Our target is the co-chaperone DjlA N-terminal domain-containing protein from Urechidicola croceus.

Target sequence: MLNTLTLDINFYQALGSLYYAIASCDSKVRKEEYNQLKKIIAQNWLQIDTDKDTENYSAFIIEHTFSLLNNSKENADTCFNDFLIFKQKNPDLFTTEVNQIIWKTSNEIAMSIAGKNKSELILLTKLKLSLI

Starting minibinder: QKFFEIFEKGSKRISELMKKILEKAEKLEDEDDRLLKFYALFQIEDEAKKEKFSEKEKEYVESYLKKLRELAKKFLEKEKEKIEKEKKQ

Here is the predicted structure of the unmutated complex.
């Protein structure tokens, strides 16, 4: 209860926006791709989210946010910028450890969903520049 | 594939490759092409971290990574100015 639950939820919602932007920047995300993405998110964020209440709390919020954005067919660039704005307002949340997980997860999503096309590589580079 | 014999000869060949890519990135006018060169440099960084380099070898690679970060910061500031300009229009 030391940090607000709202801030924790907002952080994972911002990650959902980021991962949606990466996965959807060239084309719509198909169901098979969404299932693969859920595996990638769970595998990378389990270490942060110690299993205190419900399983995979962080992964659930990220996946749910992604699903809402995907169902609404939100613009990828807008969602990427929403992440950058959140990071700008909340820099203390983006520790070295968190940034490493974000970078690793983002590359796995890009590789698995679309095979790292030009648009995704440009977006990944912008992300990396924001995390250093 | 063993295209990177440079990993077997240590950080000098990696640093030479990074230097070439960085010099090309500085000369590029197209922002997207420049970002793709930065992506290549970040991938080389990730691969270099997997190698068991001595501390001296790590310093050699890190000097070019520092230059990359400084150049990248310059272009991030340009992008920030562009976004602010578009908002005023």
């Amino acid at each position: 209860m030391l940090n607000t639950l709202t801030l924790d939820i907002n952080f994972y919602q911002a990650l959902g926006s980021l991962y949606y932007a990466i996965a959807s920047c060239d084309s719509k995300v198909r169901k098979e791709e969404y299932n693969q993405l859920k595996k990638i998110i769970a595998q990378n964020w389990l270490q942060i989210d110690t299993d205190k209440d419900t399983e995979n709390y962080s992964a659930f919020i990220i996946e749910h946010t992604f699903s809402l954005l995907n169902n609404s067919k939100e613009n990828a660039d807008t969602c990427f910028n929403d992440f950058l704005i959140f990071k700008q307002k909340n820099p203390d949340l983006f520790t070295t450890e968190v940034n490493q997980i974000i970078w690793k997860t983002s590359n796995e999503i890009a590789m698995s969903i679309a095979g790292k096309n030009k648009s995704e590589l440009i977006l990944l580079t912008k992300l990396k520049l924001s995390l250093i | 594939q063993k295209f990177f014999e440079i990993f077997e000869k240590g950080s000098k060949r990696i640093s030479e490759l990074m230097k070439k890519i960085l010099e090309k990135a500085e000369k590029l006018e197209d922002e997207d092409d420049r970002l793709l060169k930065f992506y290549a440099l970040f991938q080389i960084e990730d691969e270099a971290k997997k190698e068991k380099f001595s501390e001296k070898e790590k310093e050699y690679v890190e000097s070019y990574l520092k230059k990359l970060r400084e150049l990248a910061k310059k272009f991030l500031e340009k992008e920030k100015e562009k976004i602010e300009k578009e908002k005023k229009q």

Every complex here is modeled, so structures and binding outcomes alike are predictions, not measurements.

## Step 1: Positions 24, 59 and 61

We begin with three binder mutations: lysine 24 to glutamate in helix 1, and glutamate 59 to alanine and valine 61 to phenylalanine in helix 3. None of the old residues keeps in touch with the target.

According to the prediction, this variant binds better than the starting design. The new side chains also stay clear of the target, but the binder's Phe75 now rests against target Leu129. Perhaps the helices settle differently, though we cannot credit any one mutation. All three go into our template, the best design so far.

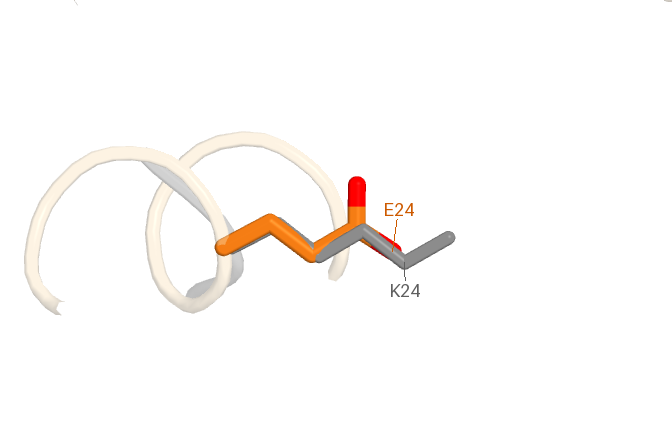
Lysine 24 to glutamate, with the old side chain gray and the new one orange; target residues, blue in these close-ups, are too distant to appear. Here and below, any dashes link polar atoms that lie close in one sampled model; the discussion ignores those that don't recur across predictions.

## Step 2: Positions 32, 36 and 45

In helix 2, we change aspartate 32 to tryptophan, leucine 36 to aspartate and glutamate 45 to lysine. Asp32 lies against target Ile122, Leu36 against target Lys118, Leu121 and Ile122, and Glu45 has no lasting partner.

This variant may well bind far less tightly than the template, and the model cannot place it reliably. Burying a charge where leucine meets a greasy surface is a plausible cause, but the other mutations may contribute. We keep the template.

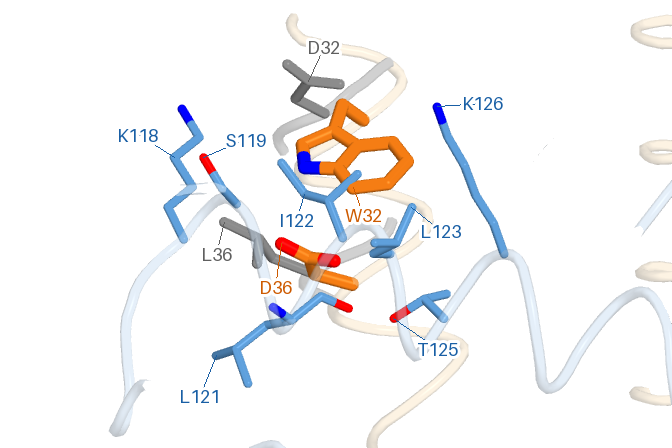
Aspartate 32 to tryptophan and leucine 36 to aspartate, overlaid on the template's pose near target Lys118, Leu121 and Ile122.

## Step 3: Position 42

Now we take phenylalanine 42 to glutamate. This helix 2 ring sits against target Lys128, Leu129 and Ile132.

With this mutation, the hold on the target should weaken sharply, and no trustworthy arrangement emerges. You might expect glutamate to pair with the lysine, but losing the ring's cover over leucine and isoleucine probably costs much more. Phe42 stays.

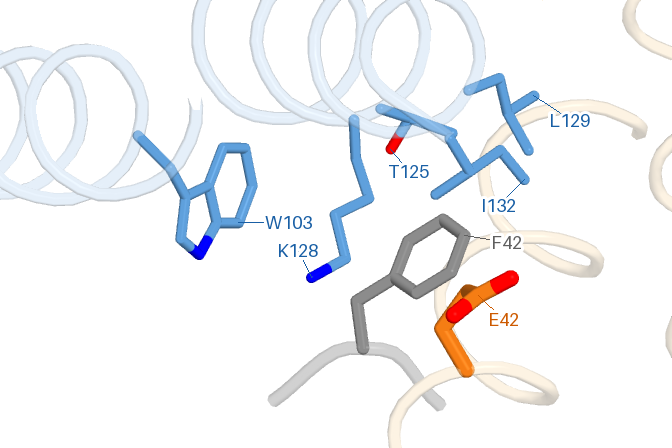
Phenylalanine 42 to glutamate, beside target Lys128, Leu129 and Ile132.

## Step 4: Positions 38, 76 and 84

We combine phenylalanine 38 to glutamate, in helix 2, with leucine 76 to tryptophan and glutamate 84 to glutamine, in helix 3. Phe38 grazes target Thr125, Leu76 meets target Ser130, and Glu84 makes no stable contact.

If tested, this variant should come out far behind the template. Its placement is uncertain, so we can only suspect the charge at 38 or the bulk at 76. We discard all three.

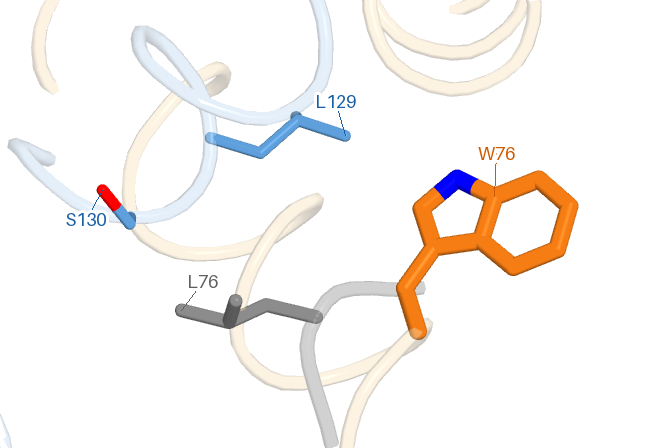
Leucine 76 to tryptophan, overlaid on the template's pose beside target Leu129 and Ser130.

## Step 5: Position 39

Next is tyrosine 39 to isoleucine. In helix 2, this tyrosine leans on target Leu121 and Leu124.

The prediction has the variant binding much worse than the template, with no dependable docking. Isoleucine is hydrophobic too, but it is shorter and branched, and likely cannot span the leucines as a flat ring does. We keep Tyr39.

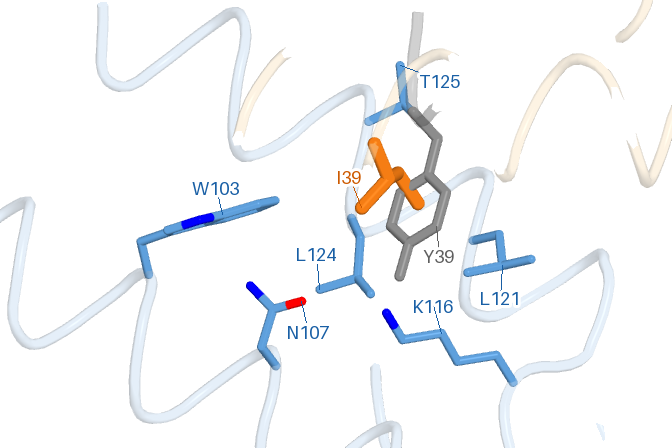
Tyrosine 39 to isoleucine, with target Lys116, Leu121 and Leu124 among its neighbors.

## Step 6: Positions 46, 84 and 87

Here we have aspartate 46 to asparagine, glutamate 84 to glutamine and lysine 87 to glutamate. Asp46, in helix 2, hydrogen-bonds to target Trp103. In helix 3, Glu84 is free of the target and Lys87 just brushes target Ile85.

This combination is expected to bind far less tightly, and its position on the target is unresolved. Neutral asparagine may accept the tryptophan's hydrogen bond less well, although this step does not isolate that effect. The template stands.

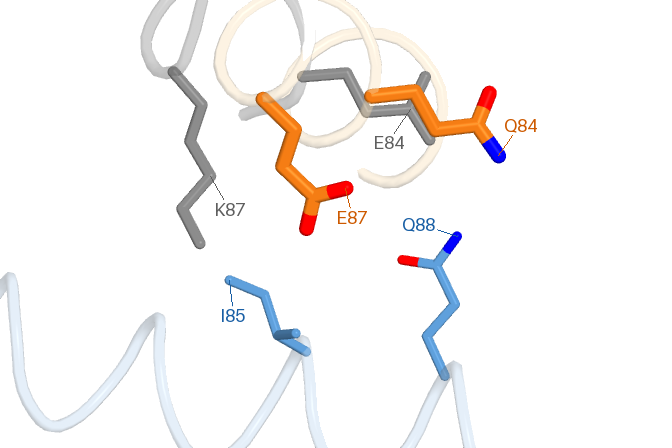
Lysine 87 to glutamate and glutamate 84 to glutamine, with target Ile85 and Gln88.

## Step 7: Positions 33, 46 and 87

We try aspartate 33 to glutamate, aspartate 46 to methionine and lysine 87 to isoleucine. Asp33, in helix 2, forms a salt bridge with target Lys118, while Asp46 bonds to target Trp103 and Lys87 skims target Ile85.

With these applied, binding should weaken greatly, and the model finds no convincing fit. Methionine is a poor hydrogen-bond partner, and the longer glutamate could misalign the salt bridge. Either might matter, and we adopt nothing.

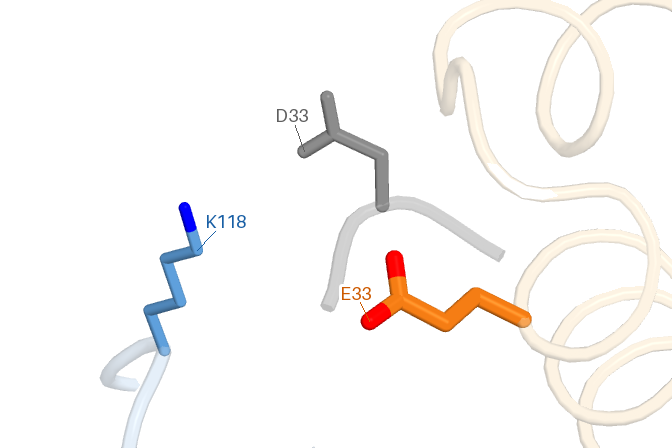
Aspartate 33 to glutamate, overlaid on the template's pose next to target Lys118.

## Step 8: Position 73

Consider lysine 73 to tyrosine, at a helix 3 position with no persistent target contact.

In a test, this variant should trail the template by a wide margin. It cannot be placed with confidence, and the contacts do not explain why. Lys73 remains.

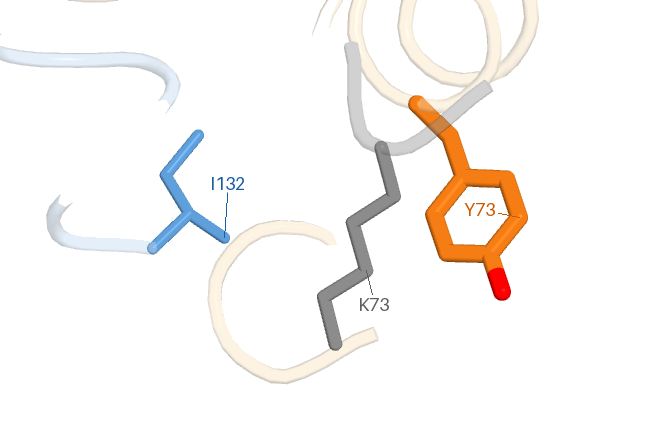
Lysine 73 to tyrosine, overlaid on the template's pose near target Ile132.

## Step 9: Position 80

Further along helix 3, we change lysine 80 to glutamate. The lysine lies against target Gln88.

According to the prediction, this variant binds far worse, with no settled orientation. The side chain becomes shorter and its charge flips, and the negative charge may be unwelcome here. We retain Lys80.

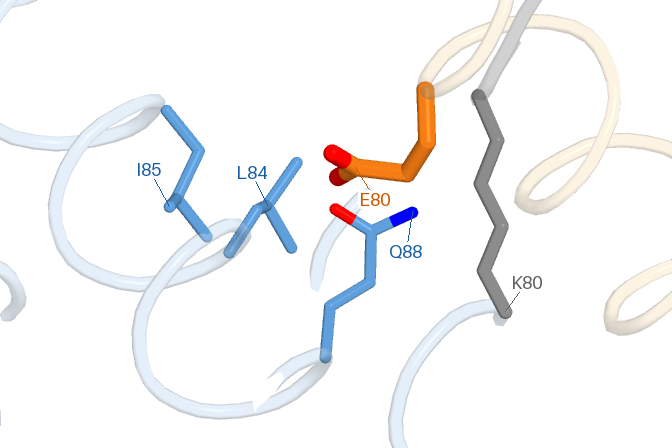
Lysine 80 to glutamate, beside target Leu84, Ile85 and Gln88.

## Step 10: Positions 32, 35 and 79

Now come aspartate 32 to alanine, leucine 35 to isoleucine and glutamate 79 to lysine. Asp32 touches target Ile122. Leu35, also in helix 2, nestles against target Thr125 and Lys126, with a backbone hydrogen bond to the threonine. Glu79, in helix 3, only grazes that target lysine.

This variant may well bind much less tightly, and its modeled placement is unreliable. Lost packing at 32, altered branching at 35 or repulsion between the lysines could each be responsible. The template is unchanged.

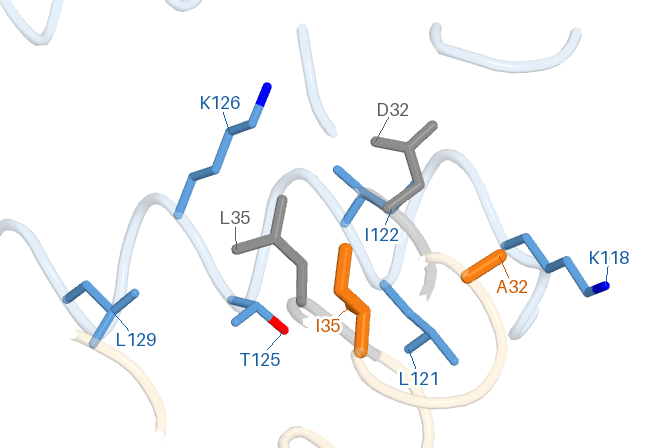
Leucine 35 to isoleucine and aspartate 32 to alanine, near target Ile122, Thr125 and Lys126.

## Step 11: Positions 72, 80 and 84

Within helix 3, we make alanine 72 to arginine, lysine 80 to glutamine and glutamate 84 to lysine. Ala72 sits against target Leu129 and Ile132, Lys80 against target Gln88, and Glu84 has no regular partner.

With these in place, predicted binding persists about unchanged. Arg72 keeps the packing and adds hydrogen bonds to the backbone of both target residues. Gln80 only brushes target Gln88, Lys84 stays unengaged, and the binder's Glu79 now meets target Leu84. Gains and losses may cancel, and neutral glutamine seems more tolerable at 80 than glutamate, at least in this company. We stay with the template.

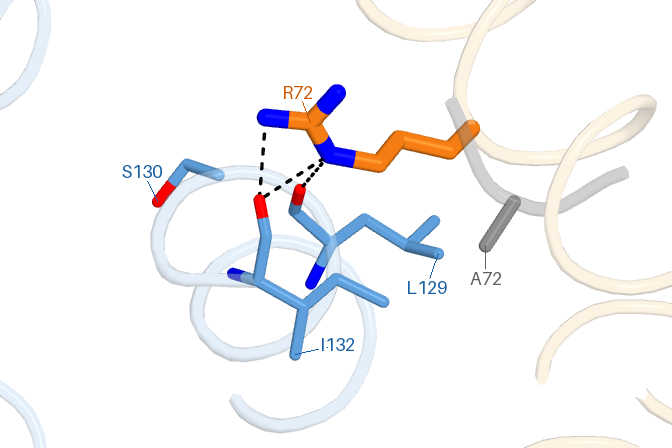
Alanine 72 to arginine, with target Leu129, Ser130 and Ile132.

## Step 12: Position 35

We turn to leucine 35 to asparagine. Recall that this leucine rests on target Thr125 and Lys126 and bonds to the threonine through backbone.

If tested, the variant should fall far behind, and the model offers no credible complex. A backbone bond need not depend on the side chain, so the likelier loss is leucine's nonpolar shape, which isoleucine also alters in step 10. Leu35 stays.

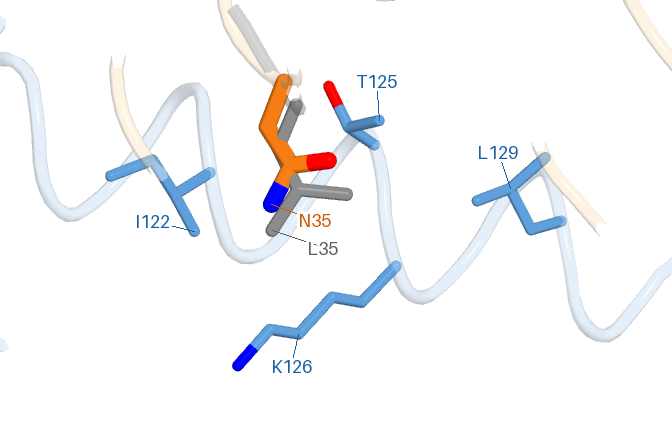
Leucine 35 to asparagine, among target Ile122, Thr125, Lys126 and Leu129.

## Step 13: Position 38

Here the mutation is phenylalanine 38 to isoleucine. The ring makes only glancing contact with target Thr125.

The prediction has this variant binding far better than the template. Ile38 sits snugly on that threonine, and the binder's Leu71 now reaches target Leu129. The binder's Lys49 also approaches target Lys128, a like-charge pairing that is apparently affordable. A compact hydrophobic side chain probably lets the surfaces seat more closely, without the charge that glutamate brings in step 4. This becomes our template.

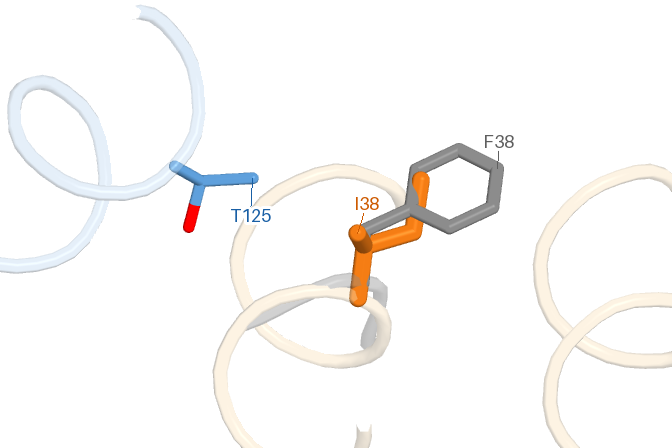
Phenylalanine 38 to isoleucine, next to target Thr125.

## Step 14: Position 83

We change isoleucine 83 to glutamine. This helix 3 residue lies against target Asn81 and Ile85.

Taken alone, the mutation may well leave binding far weaker than the template's. Gln83 merely skims target Gln88, and the binder's Lys80 loses its hold on that same residue. Isoleucine likely anchors this end of the helix through nonpolar packing, and we keep it.

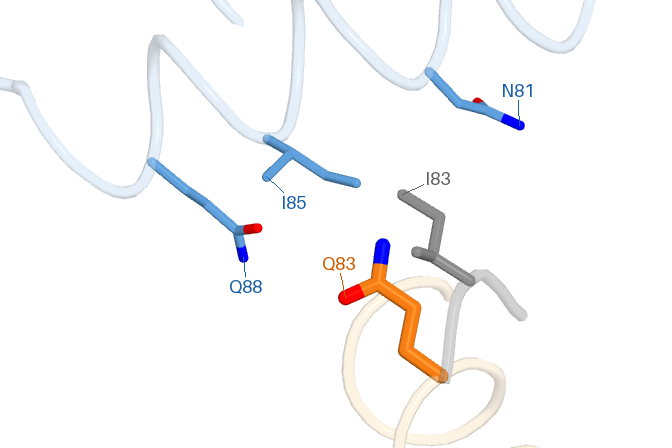
Isoleucine 83 to glutamine, with target Asn81, Ile85 and Gln88.

## Step 15: Positions 54, 74 and 82

We combine serine 54 to asparagine, in a loop, with lysine 74 to glutamine and lysine 82 to arginine, in helix 3. None of the old residues holds a target contact.

With these applied, binding should weaken substantially. Asn54 and Gln74 remain unengaged, Arg82 hydrogen-bonds to target Asn81, and the binder's Ile83 gains target Leu84. But the binder's Asp46 loses its bond to target Trp103, suggesting a shift that costs more than it brings. We carry none forward.

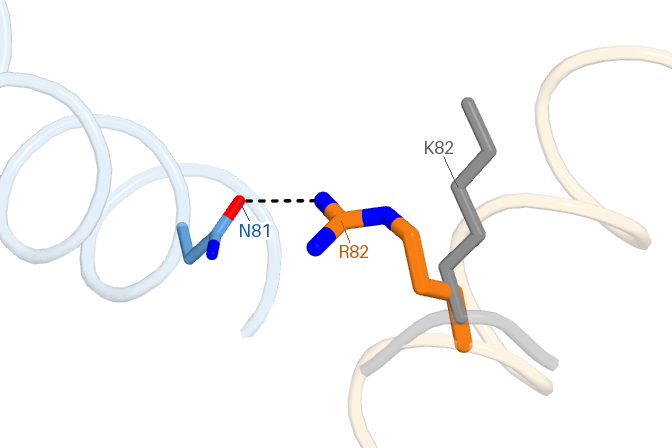
Lysine 82 to arginine, beside target Asn81.

## Step 16: Position 45

Now take glutamate 45 to leucine, in helix 2, where the glutamate has no sustained target contact.

In a test, this variant should finish far behind the template. Leu45 finds no partner either, while the binder's Leu35, Leu68 and Leu71 lose contact with target Ile122, Ile132 and Leu129, respectively. The negative charge may help offset nearby lysines, a role that lysine in step 2 would also abandon. Glu45 stays.

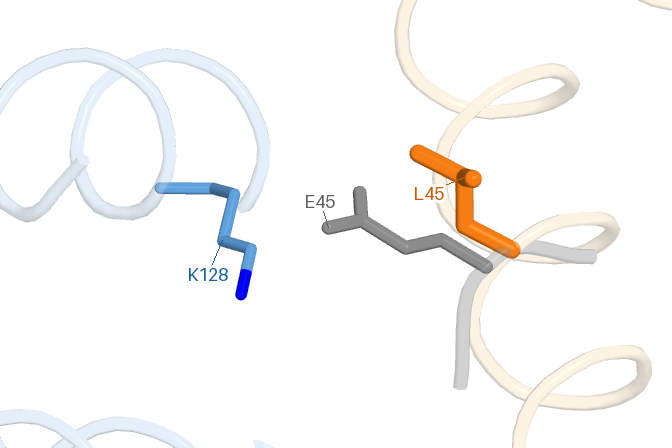
Glutamate 45 to leucine, near target Lys128.

## What this target wants

The best design comes from step 13, and is predicted to bind far better than the start, with a confidently modeled interface. It carries lysine 24 to glutamate, phenylalanine 38 to isoleucine, glutamate 59 to alanine and valine 61 to phenylalanine.

Final sequence: QKFFEIFEKGSKRISELMKKILEEAEKLEDEDDRLLKIYALFQIEDEAKKEKFSEKEKAYFESYLKKLRELAKKFLEKEKEKIEKEKKQ

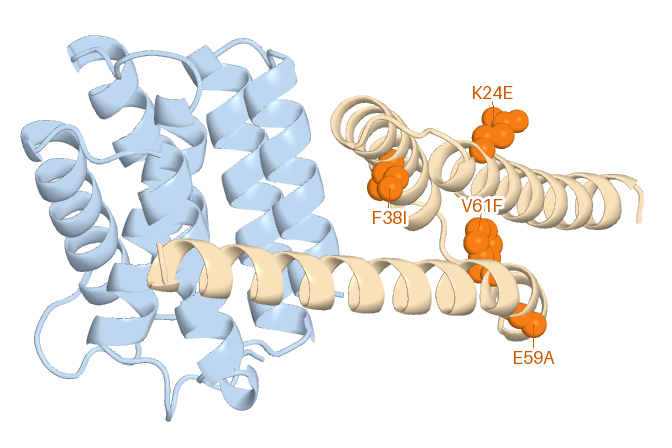
The final complex, with the target pale blue, the binder pale orange and side chains that differ from the start as orange spheres.

The predictions favor a closely fitted hydrophobic face against the target helix around Leu121 to Leu129. On the binder's helix 2, that means leucines at 35 and 36, compact isoleucine at 38, and aromatic rings at 39 and 42. From helix 3, the binder's Leu71, Ala72 and Phe75 cover target Leu129, and its Ile83 holds the patch at target Asn81 and Ile85.

Around that core, the favored design hydrogen-bonds its Tyr39 to target Lys116 and its Asp46 to target Trp103, though no step isolates either bond. The predictions also favor keeping the binder's Glu45, Lys73 and Lys80.

They argue against polar replacements at binder positions 35, 42 and 83, trading the ring at 39 for isoleucine, and placing a negative charge at 80. Added hydrogen bonds do not guarantee better predicted binding; the clearest gain comes from a smaller hydrophobic side chain that appears to fit better.